The starting design is a nanobody, a single antibody domain that reaches its target mainly through three loops, CDR1, CDR2 and CDR3. Its target is the bacterial DNA repair protein RecO, and it sits across a patch built from helices, strands and the loops between them. Poses and outcomes alike are computed: a structure prediction model judges each interface, and nothing here is measured in a laboratory. Residues are numbered sequentially along each chain as shown.

Target sequence: MSEIVKTEAIVLSKINFGDSSSIASLFTEDLGKISVIVKGARSPKSKYGRIVDPLNYLSVVLYKKESREIQLLSGADIIDHFITMKNDLSKLGFAYAVAELVKNLLAEHEVNKKVFKGIIKILSRLNSGEEKSEITFGRFFMFLLKETGYEIQIDSCAICGKDKFIDDLYYNFEKGLICGECKKTVVDNYDINLELLRYLNCLKTNESADTFSNLILRKAINFMENHLKYHMPDFKGISSLKLLNER
Starting design: QVQLVESGGGLVQAGGSLRLSCAASESIDNIFLMGWFRQAPGPEREFVATIALFGDGTYYRNSVKGRFTISRDNAKNTVYLQMNNMKPEDTAVYYCAAIKFPGSSDPDSGVYWGQGTQVTVSS

A model of the two together, with the target as the first chain:
Amino acid sequence: MSEIVKTEAIVLSKINFGDSSSIASLFTEDLGKISVIVKGARSPKSKYGRIVDPLNYLSVVLYKKESREIQLLSGADIIDHFITMKNDLSKLGFAYAVAELVKNLLAEHEVNKKVFKGIIKILSRLNSGEEKSEITFGRFFMFLLKETGYEIQIDSCAICGKDKFIDDLYYNFEKGLICGECKKTVVDNYDINLELLRYLNCLKTNESADTFSNLILRKAINFMENHLKYHMPDFKGISSLKLLNER
Amino acid sequence: QVQLVESGGGLVQAGGSLRLSCAASESIDNIFLMGWFRQAPGPEREFVATIALFGDGTYYRNSVKGRFTISRDNAKNTVYLQMNNMKPEDTAVYYCAAIKFPGSSDPDSGVYWGQGTQVTVSS
């Protein structure tokens, strides 16, 4: 039974299919992650070929059928291209990282309207350019880890419950934050410092983070990436950040 | 799995020009970024130029701006680097690189490299 569905979507990826068509991966507000066929996308007269491009924010119309894995795109209109973001290599790299995380962390057909709105918000903020892109991405990464069940535990020591810290801090990816007094009771700790902890809390609470050094901004992204690698063995890292960090 | 094949390297005198080509084994519509890195004697590959394969953005290392131009031909699945007014410090192995949207099971984390092509600029 076919159903016409109108929903907002962000394009995560696109691949060629057959002689003139494409298959696009969409994250949608109402249907979660889905695949759609865009018939004739690569023909010269295509209506939708450039509209359905990665990182475009769209309103789409689908002919949905429960019996198939790939749905039929019937219509698409651009809500936002994010042109300014796409003209800056660093911003584009972070936008790709958002799409990469969404593909890895969300299951097919998993509806999550809160995450959908969060993606549109981060892409809009990257596009406006008023905050450092590393901070904007860090906020989204913390948010996404929380919403997908991989929340970083930084409120108190995982062993003793202490929540005021004046000395060396450690983190165990299985247990959480470890104070200096409890270090000896936990193996495989990673060093963390008070400045990094303060920054991670700023990301979590949406407080201003403009006073932190670029080193701390990078350390936080690396820390969150390593946290995810620990919890998702198939996750190999964020490809765009690997390439951009080699600059 | 994307295969990248570089061509166009060689020897050139200072002030001369070369054009590098990087042909991809599949449609470059499946690729997010494509571009060029180089490695002189030493441990690090350095960014030279990239092109976003949607939105037509081009990006350059500061030392090559105005001398190098990156471009693409979607019909040939090929990205080009036109290198003009070359200097001895441009001598390096030039690598084509591409990033596609990989699944979590991708063993190379979605970054693909060519084999490299030697570029030598004589003074």
């Amino acid at each position: 039974m076919s159903e016409i569905v109108k929903t907002e979507a962000i394009v995560l990826s696109k691949i060629n299919f057959g002689d003139s068509s494409s298959i696009a991966s969409l994250f949608t507000e109402d249907l979660g992650k889905i695949s759609v066929i865009v018939k004739g996308a690569r023909s010269p007269k295509s209506k939708y070929g450039r509209i359905v491009d990665p990182l475009n924010y769209l309103s789409v119309v689908l002919y949905k059928k429960e019996s198939r894995e790939i749905q039929l795109l019937s219509g698409a209109d651009i809500i936002d291209h994010f042109i300014t973001m796409k003209n800056d290599l660093s911003k584009l790299g972070f936008a790709y990282a958002v799409a990469e995380l969404v593909k890895n962390l969300l299951a097919e057909h998993e509806v999550n309207k809160k995450v959908f709105k969060g993606i549109i918000k981060i892409l809009s903020r990257l596009n406006s350019g008023e905050e450092k892109s590393e901070i904007t991405f860090g906020r989204f990464f913390m948010f996404l880890l929380k919403e997908t069940g991989y929340e970083i535990q930084i409120d108190s020591c995982a062993i003793c419950g202490k929540d005021k810290f004046i000395d060396d801090l450690y983190y165990n990816f299985e247990k959480g934050l470890i104070c200096g007094e409890c270090k000896k009771t936990v193996v495989d700790n990673y060093d963390i410092n008070l400045e990094l902890l303060r920054y991670l809390n700023c990301l979590k609470t949406n407080e201003s983070a403009d006073t932190f050094s670029n080193l701390i901004l990078r350390k936080a992204i690396n820390f969150m990436e390593n946290h995810l690698k620990y919890h998702m063995p198939d996750f190999k890292g964020i490809s765009s950040l690997k390439l951009l960090n080699e600059r | 799995q994307v295969q990248l094949v570089e061509s166009g390297g060689g020897l050139v005198q200072a002030g001369g020009s070369l054009r590098l080509s990087c042909a991809a084994s599949e449609s470059i519509d499946n690729i997010f970024l494509m571009g060029w890195f180089r490695q002189a004697p030493g441990p690090e590959r350095e960014f030279v130029a990239t092109i976003a394969l949607f939105g037509d953005g081009t990006y350059y290392r500061n030392s090559v701006k105005g001398r190098f131009t990156i471009s693409r031909d979607n019909a040939k699945n090929t990205v080009y680097l036109q290198m003009n007014n070359m200097k001895p410090e441009d001598t390096a192995v030039y690598y084509c690189a591409a990033i596609k949207f990989p699944g979590s099971s991708d063993p190379d984390s979605g970054v693909y490299w060519g084999q490299g092509t030697q570029v030598t600029v004589s003074s």

In the modelled complex, CDR1 lays Phe32 against the target's Leu55, Leu92 and Tyr96, while Asn30 packs on Ile15 and hydrogen-bonds to the backbone of Asn16. From CDR2, Phe54 packs on the target's Pro54, Leu55, Lys86 and Leu92, and Tyr59 covers the helix from Lys86 to Leu92. CDR3 places Ile99 on Tyr96 and Leu243, and Phe101 on Ser13 and Pro54. The patch is largely greasy, with polar and charged residues around it. This design is the first baseline; each trial is compared with the baseline of its moment.

Problem: Trial 1 makes two edits in CDR3, Ile99→Leu and Pro107→Ser. What does a differently branched side chain of the same size do at 99, alongside a small polar residue at 107?

Solution: The pair ranks far better and becomes the new baseline. Ile99 packs on the target's Tyr96 and Leu243; Leu99 keeps both and adds Ser239 and Ser240. Residue 107 has no steady contact before or after. The wider greasy contact at 99 probably helps, though the edits are not separated. The gain comes despite the loss of Ser27's hydrogen bond to Asn16 and Tyr59's packing on Asp88.

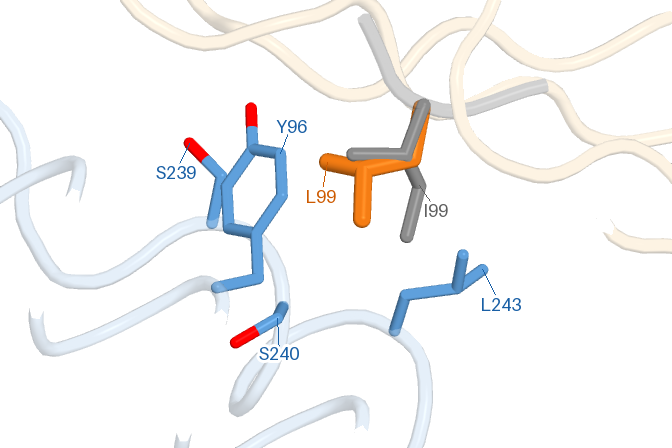
Close-up of Ile99→Leu, with the old side chain in gray, the new one in orange and the target's Tyr96, Ser239, Ser240 and Leu243 in blue. These views use one predicted model apiece and draw its polar contacts as dashes; the description keeps to bonds found in a majority of the models.

Problem: Trial 2 edits Phe54→Leu in CDR2 and Gly110→Gln in CDR3. Can a smaller, non-aromatic side chain serve at 54 while a long polar one enters at 110?

Solution: Predicted binding is greatly reduced, and the baseline stays. Phe54 packs on the target's Pro54, and Gly110 only grazes Ser239. With both edits in place, the model no longer settles on a reliable pose, so there are no new contacts to compare. Losing the broad aromatic ring may matter, but the pair leaves the blame unassigned.

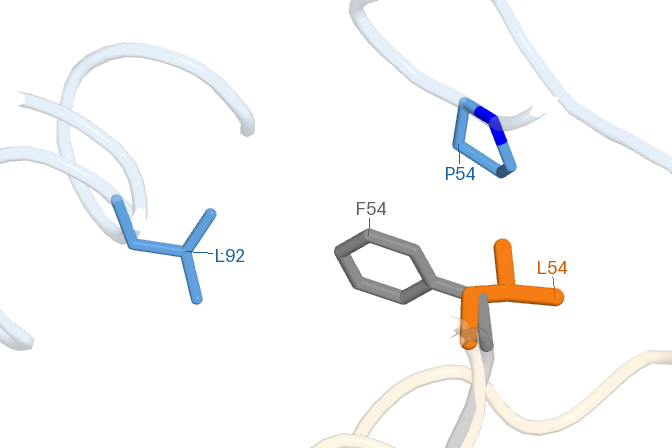
Close-up of Phe54→Leu, with the variant laid onto the earlier design's pose, beside the target's Pro54 and Leu92.

Problem: Trial 3 turns to CDR1 with Asp29→Asn and Phe32→Leu. One edit removes a negative charge, the other an aromatic ring. How does the design respond?

Solution: It is a far poorer predicted binder, so neither edit is kept. Asp29 hydrogen-bonds to the target's Asn16, whereas Asn29 merely packs there. Phe32 touches Leu55, Leu92 and Tyr96; Leu32 holds only Tyr96. The pose shifts too, and Lys100 loses its backbone hydrogen bond to Tyr96. New contacts by Phe54 and Phe101 do not make up for this. A likely reason is that leucine is too small to span the greasy pocket that phenylalanine fills.

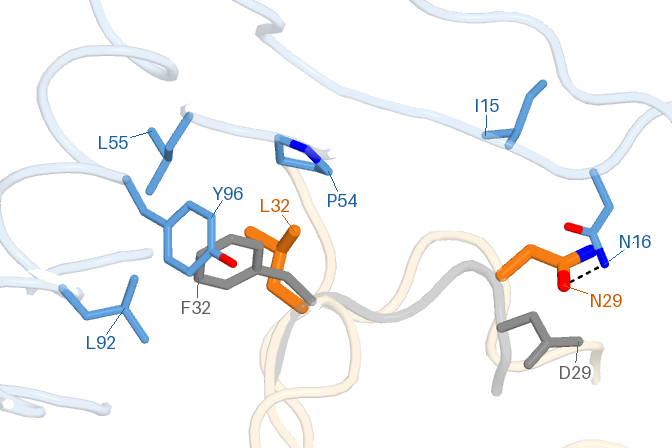
Close-up of Phe32→Leu and Asp29→Asn, with the target's Ile15, Asn16, Pro54, Leu55, Leu92 and Tyr96.

Problem: Trial 4 tries Phe32→Ile in CDR1 with Thr50→Ser in CDR2. Does a branched greasy residue suit position 32, with a slightly smaller polar one at 50?

Solution: The variant ranks worse, and the baseline is unchanged. Like leucine before it, Ile32 keeps the target's Tyr96 but loses Leu55 and Leu92. Residue 50 makes only a marginal contact with Leu89 either way. Elsewhere, Leu99 drops its packing on Tyr96, and Asn30 its hydrogen bond to the backbone of Asn16. The smaller, non-aromatic side chain at 32 is the likelier culprit, though this remains an inference.

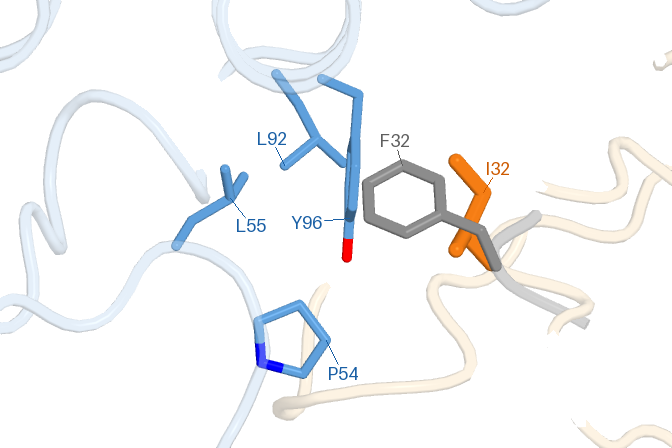
Close-up of Phe32→Ile, with the target's Pro54, Leu55, Leu92 and Tyr96.

Problem: Trial 5 makes two CDR3 edits, Leu99→Ser and Phe101→Leu. What follows when 99 becomes small and polar and 101 loses its ring?

Solution: The pair is predicted to bind far worse and is dropped. Leu99 packs on the target's Tyr96, Ser239, Ser240 and Leu243; Ser99 retains just a faint touch on Leu243. Leu101 gives up Ser13 and Pro54 for Tyr96. Serine is probably too small and polar to replace the greasy contact at 99, but the share due to 101 is unknown.

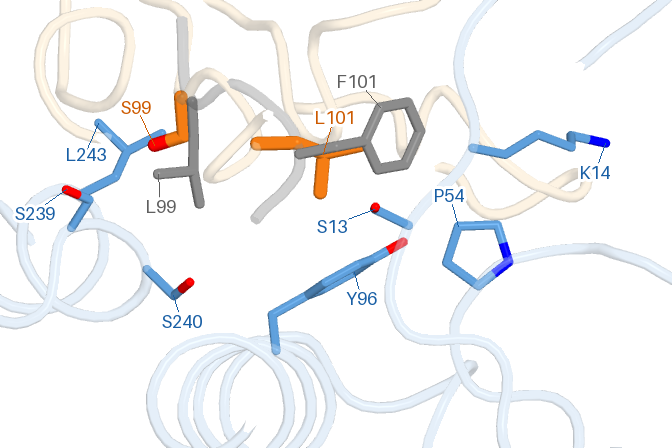
Close-up of Leu99→Ser and Phe101→Leu, with the target's Ser13, Lys14, Pro54, Tyr96, Ser239, Ser240 and Leu243.

Problem: Trial 6 stays in CDR3 with Phe101→Pro and Ser109→Gly. Can the loop do without a large aromatic at 101 and a side chain at 109?

Solution: Yes, by prediction: the design ranks better, and both edits join the baseline. Phe101's packing on the target's Ser13 and Pro54 goes, but Pro101 makes a backbone hydrogen bond to Tyr96, and Gly109 makes one to Ser239. Pro102 also gains a backbone hydrogen bond to Lys103. These polar backbone contacts may outweigh the lost packing, though the two edits cannot be credited separately.

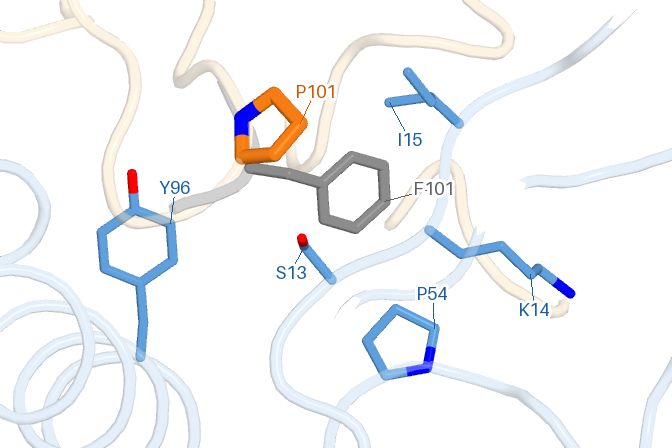
Close-up of Phe101→Pro, with the target's Ser13, Lys14, Ile15, Pro54 and Tyr96.

Problem: Trial 7 combines Gly55→Leu in CDR2 with Lys100→Pro in CDR3. What do a new greasy side chain at 55 and the loss of a positive charge at 100 bring?

Solution: The pair is predicted to be helpful, ranking better, and becomes the baseline. Gly55 has no steady contact, while the binder's new Leu55 packs on the target's Lys86, whose long side chain has a greasy stretch. Position 100 keeps its backbone hydrogen bond to Tyr96, so its lysine side chain seems dispensable. Pro101 loses its own backbone bond to Tyr96, a cost the design apparently absorbs.

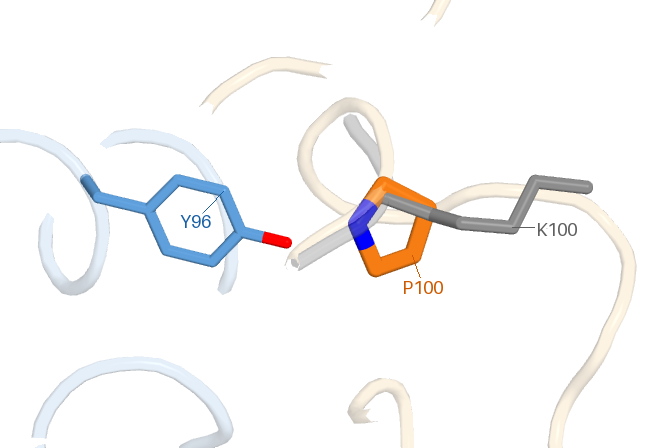
Close-up of Lys100→Pro, with the target's Tyr96.

Problem: Trial 8 edits the same two positions, Leu55→Gly and Pro100→Arg. Is a bare 55 acceptable when a positive charge returns at 100?

Solution: The variant ranks far worse, leaving the baseline as it was. Leu55's packing on the target's Lys86 and Pro100's backbone hydrogen bond to Tyr96 are the contacts at stake, and no dependable pose emerges to show what replaces them. Glycine removes the greasy contact at 55, but an earlier baseline carried glycine there with lysine at 100, so this loss alone hardly explains so large a drop.

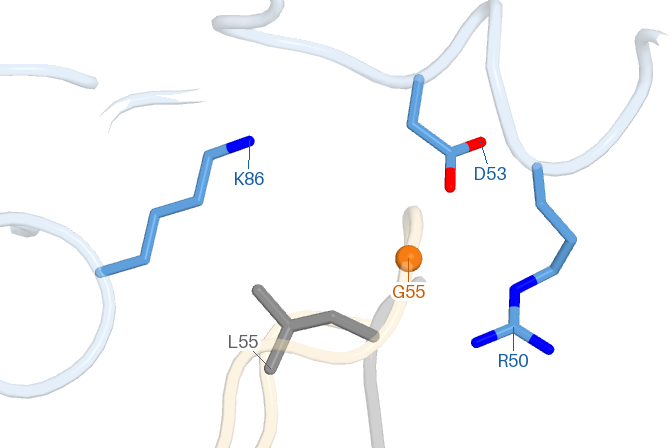
Close-up of Leu55→Gly, with the target's Arg50, Asp53 and Lys86.

Problem: Trial 9 pairs Asp29→Thr in CDR1 with Gly103→Glu in CDR3. One negative charge leaves and another arrives elsewhere. Is that an even trade?

Solution: Not in the model: the pair is a far poorer predicted binder and is set aside. Asp29 hydrogen-bonds to the target's Asn16, and Gly103 lies lightly against Glu100 and Lys103. The variant yields no trustworthy pose, so its contacts are unknown. The loss of Asp29's charged, polar group may contribute, as it may have with asparagine, but both tests came with a second edit.

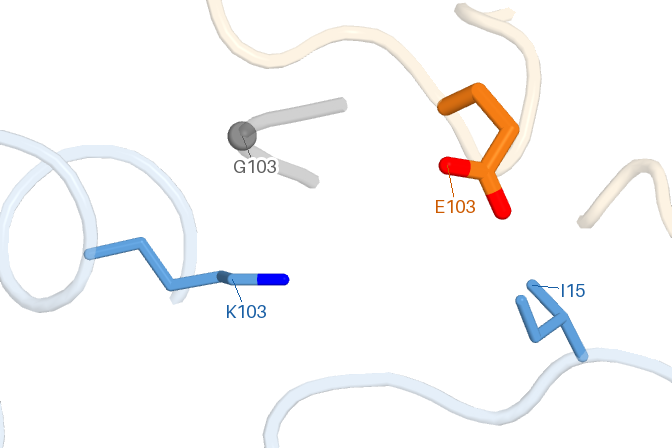
Close-up of Gly103→Glu, with the variant laid onto the earlier design's pose, beside the target's Ile15 and Lys103.

Problem: Trial 10 tests Leu55→Asp in CDR2 and Pro102→Leu in CDR3. Would an acid at 55 suit a site near a target lysine, with a larger greasy residue at 102?

Solution: Predicted binding is far reduced, and the baseline holds. Asp55 makes no steady contact, not even with the target's Lys86, which Leu55 packs on. Leu102 still packs on Tyr96, Ala99 and Glu100, but its backbone hydrogen bond moves from Lys103 to Ser13. Opposite charge evidently does not guarantee a contact here, and the lost greasy packing may hurt. The changes look modest for so large a drop.

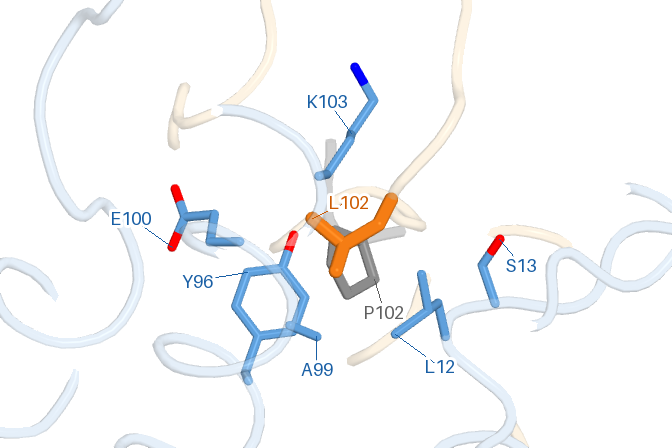
Close-up of Pro102→Leu, with the target's Leu12, Ser13, Tyr96, Ala99, Glu100 and Lys103.

Problem: Trial 11 returns to the start of CDR3 with Leu99→Glu and Pro100→Ala. Can a charged side chain at 99 use the nearby serines?

Solution: It does reach one, yet the design ranks far worse and the edits are not kept. Glu99 hydrogen-bonds to the backbone of the target's Ser240 and packs on it, but loses Tyr96 and Ser239. Ala100 has no steady contact, so the backbone bond to Tyr96 disappears. The pose shifts, and Phe32 loses Leu55 and Leu92. A charge probably fits poorly where leucine meets an aromatic ring.

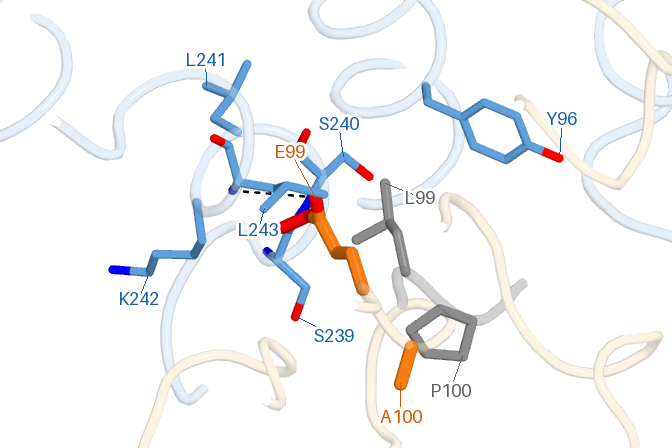
Close-up of Leu99→Glu and Pro100→Ala, with the target's Tyr96, Ser239, Ser240, Leu241, Lys242 and Leu243.

Problem: Trial 12 makes Thr50→Glu in CDR2 and Gly109→Phe in CDR3. Is there room for a longer acid at 50 and a bulky ring at 109?

Solution: The pair is predicted to be strongly harmful, and the baseline remains. Locally, contacts even grow: Glu50 packs on the target's Leu89, and Phe109 makes backbone hydrogen bonds to Ser239 and Lys242. But the pose shifts, costing Tyr59 its packing on Leu92, Pro102 its backbone bond to Lys103 and Val111 its hold on Ser239. The bulk of phenylalanine may force this shift, though Glu50 could share the blame.

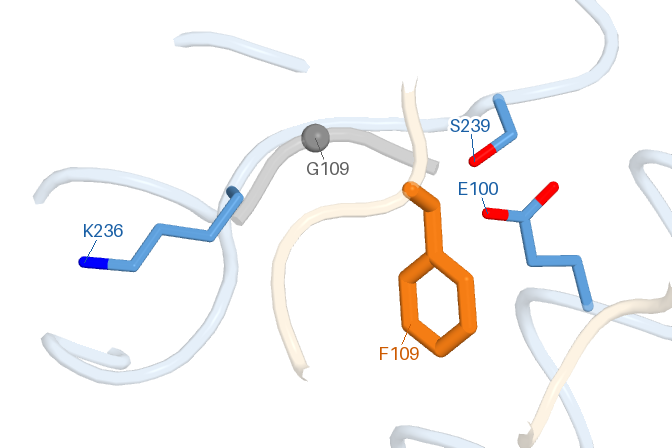
Close-up of Gly109→Phe, with the target's Glu100, Lys236 and Ser239.

Problem: Trial 13 edits Ser107→Ile and Gly110→Asn, both late in CDR3. Do a greasy residue at 107 and a polar one at 110 matter?

Solution: Predicted binding is essentially unchanged, so the edits are not carried forward. Residue 107 touches nothing steadily in either form. At 110, a glancing contact with the target's Ser239 becomes a backbone hydrogen bond, with no visible benefit. Gly109 already makes such a bond to Ser239, so the extra one may be redundant.

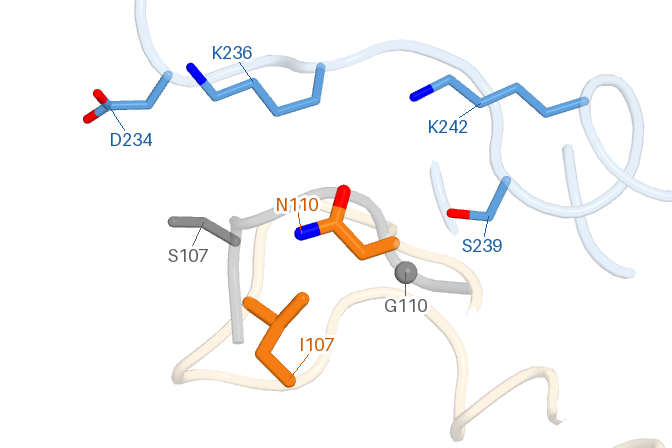
Close-up of Gly110→Asn and Ser107→Ile, with the target's Asp234, Lys236, Ser239 and Lys242.

Problem: Trial 14 brings Tyr59→Leu in CDR2 and Pro102→Tyr in CDR3, in effect removing one aromatic and adding another. Where does the binder settle?

Solution: It settles in a different pose and ranks worse, so the baseline stands. Leu59 packs on the target's Pro54, Lys86 and Leu92, but loses Asn87, Leu89 and the hydrogen bond to the backbone of Lys86. Tyr102 leaves Tyr96, Ala99, Glu100 and Lys103 for a new set including Phe94, Arg218 and Leu241. Leucine cannot replace tyrosine's polar group, but with the whole pose changed, neither edit can be singled out.

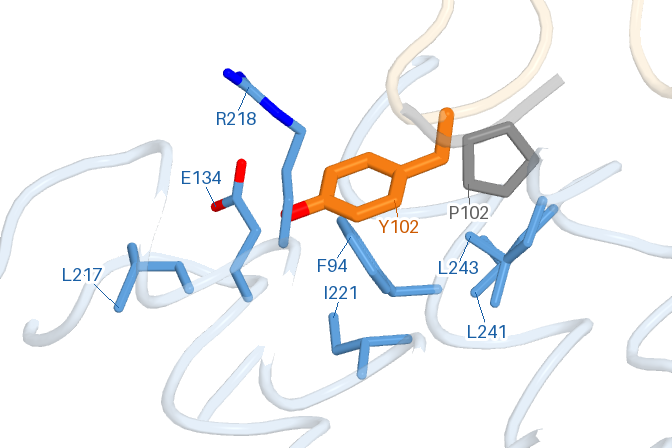
Close-up of Pro102→Tyr, with the old binder laid onto the new pose, beside the target's Phe94, Glu134, Leu217, Arg218, Ile221, Leu241 and Leu243.

The overall best is the baseline set in trial 7. It carries Gly55→Leu, Ile99→Leu, Lys100→Pro, Phe101→Pro, Pro107→Ser and Ser109→Gly, and it ranks far better than the starting design, with a confidently predicted interface.

Final design: QVQLVESGGGLVQAGGSLRLSCAASESIDNIFLMGWFRQAPGPEREFVATIALFLDGTYYRNSVKGRFTISRDNAKNTVYLQMNNMKPEDTAVYYCAALPPPGSSDSDGGVYWGQGTQVTVSS

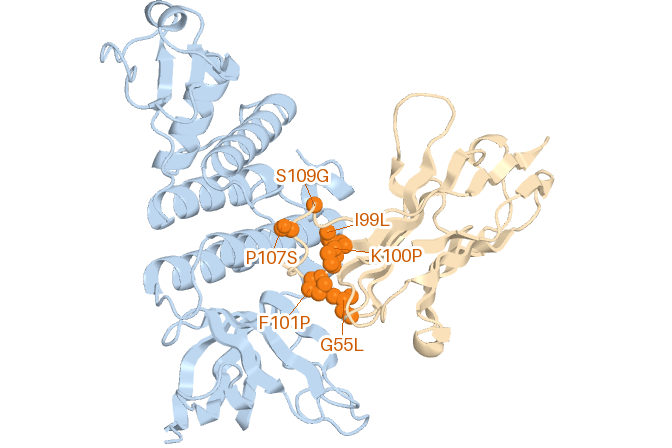
The whole final complex, with the target in pale blue, the binder in pale orange and the side chains that differ from the start as orange spheres.

What, then, does this target want from a binder? The predictions favor a broad greasy core with well-placed polar contacts around it. Position 32 favors phenylalanine against the target's Leu55, Leu92 and Tyr96; leucine and isoleucine both cover less and rank lower, though each came with another edit. Position 99 favors leucine over isoleucine, while serine and glutamate appear only in losing pairs. Phe54 and Tyr59 look worth keeping, on thinner evidence. At 55, leucine on Lys86 is favored over aspartate, and glycine's record is mixed.

Around that core, Asp29 seems useful for its hydrogen bond to Asn16. CDR3 appears to work largely through its backbone: proline at 100, 101 and 102 and glycine at 109 belong to the best design, whereas a bulky ring at 109 coincides with a shifted pose. Positions 107 and 110 look tolerant, at least of isoleucine and asparagine together. The predictions advise against shrinking the greasy contacts, placing charge at 99, or judging an edit by its local contacts alone. Because every trial joined two edits, these lessons are best held as leads to be tested one edit at a time.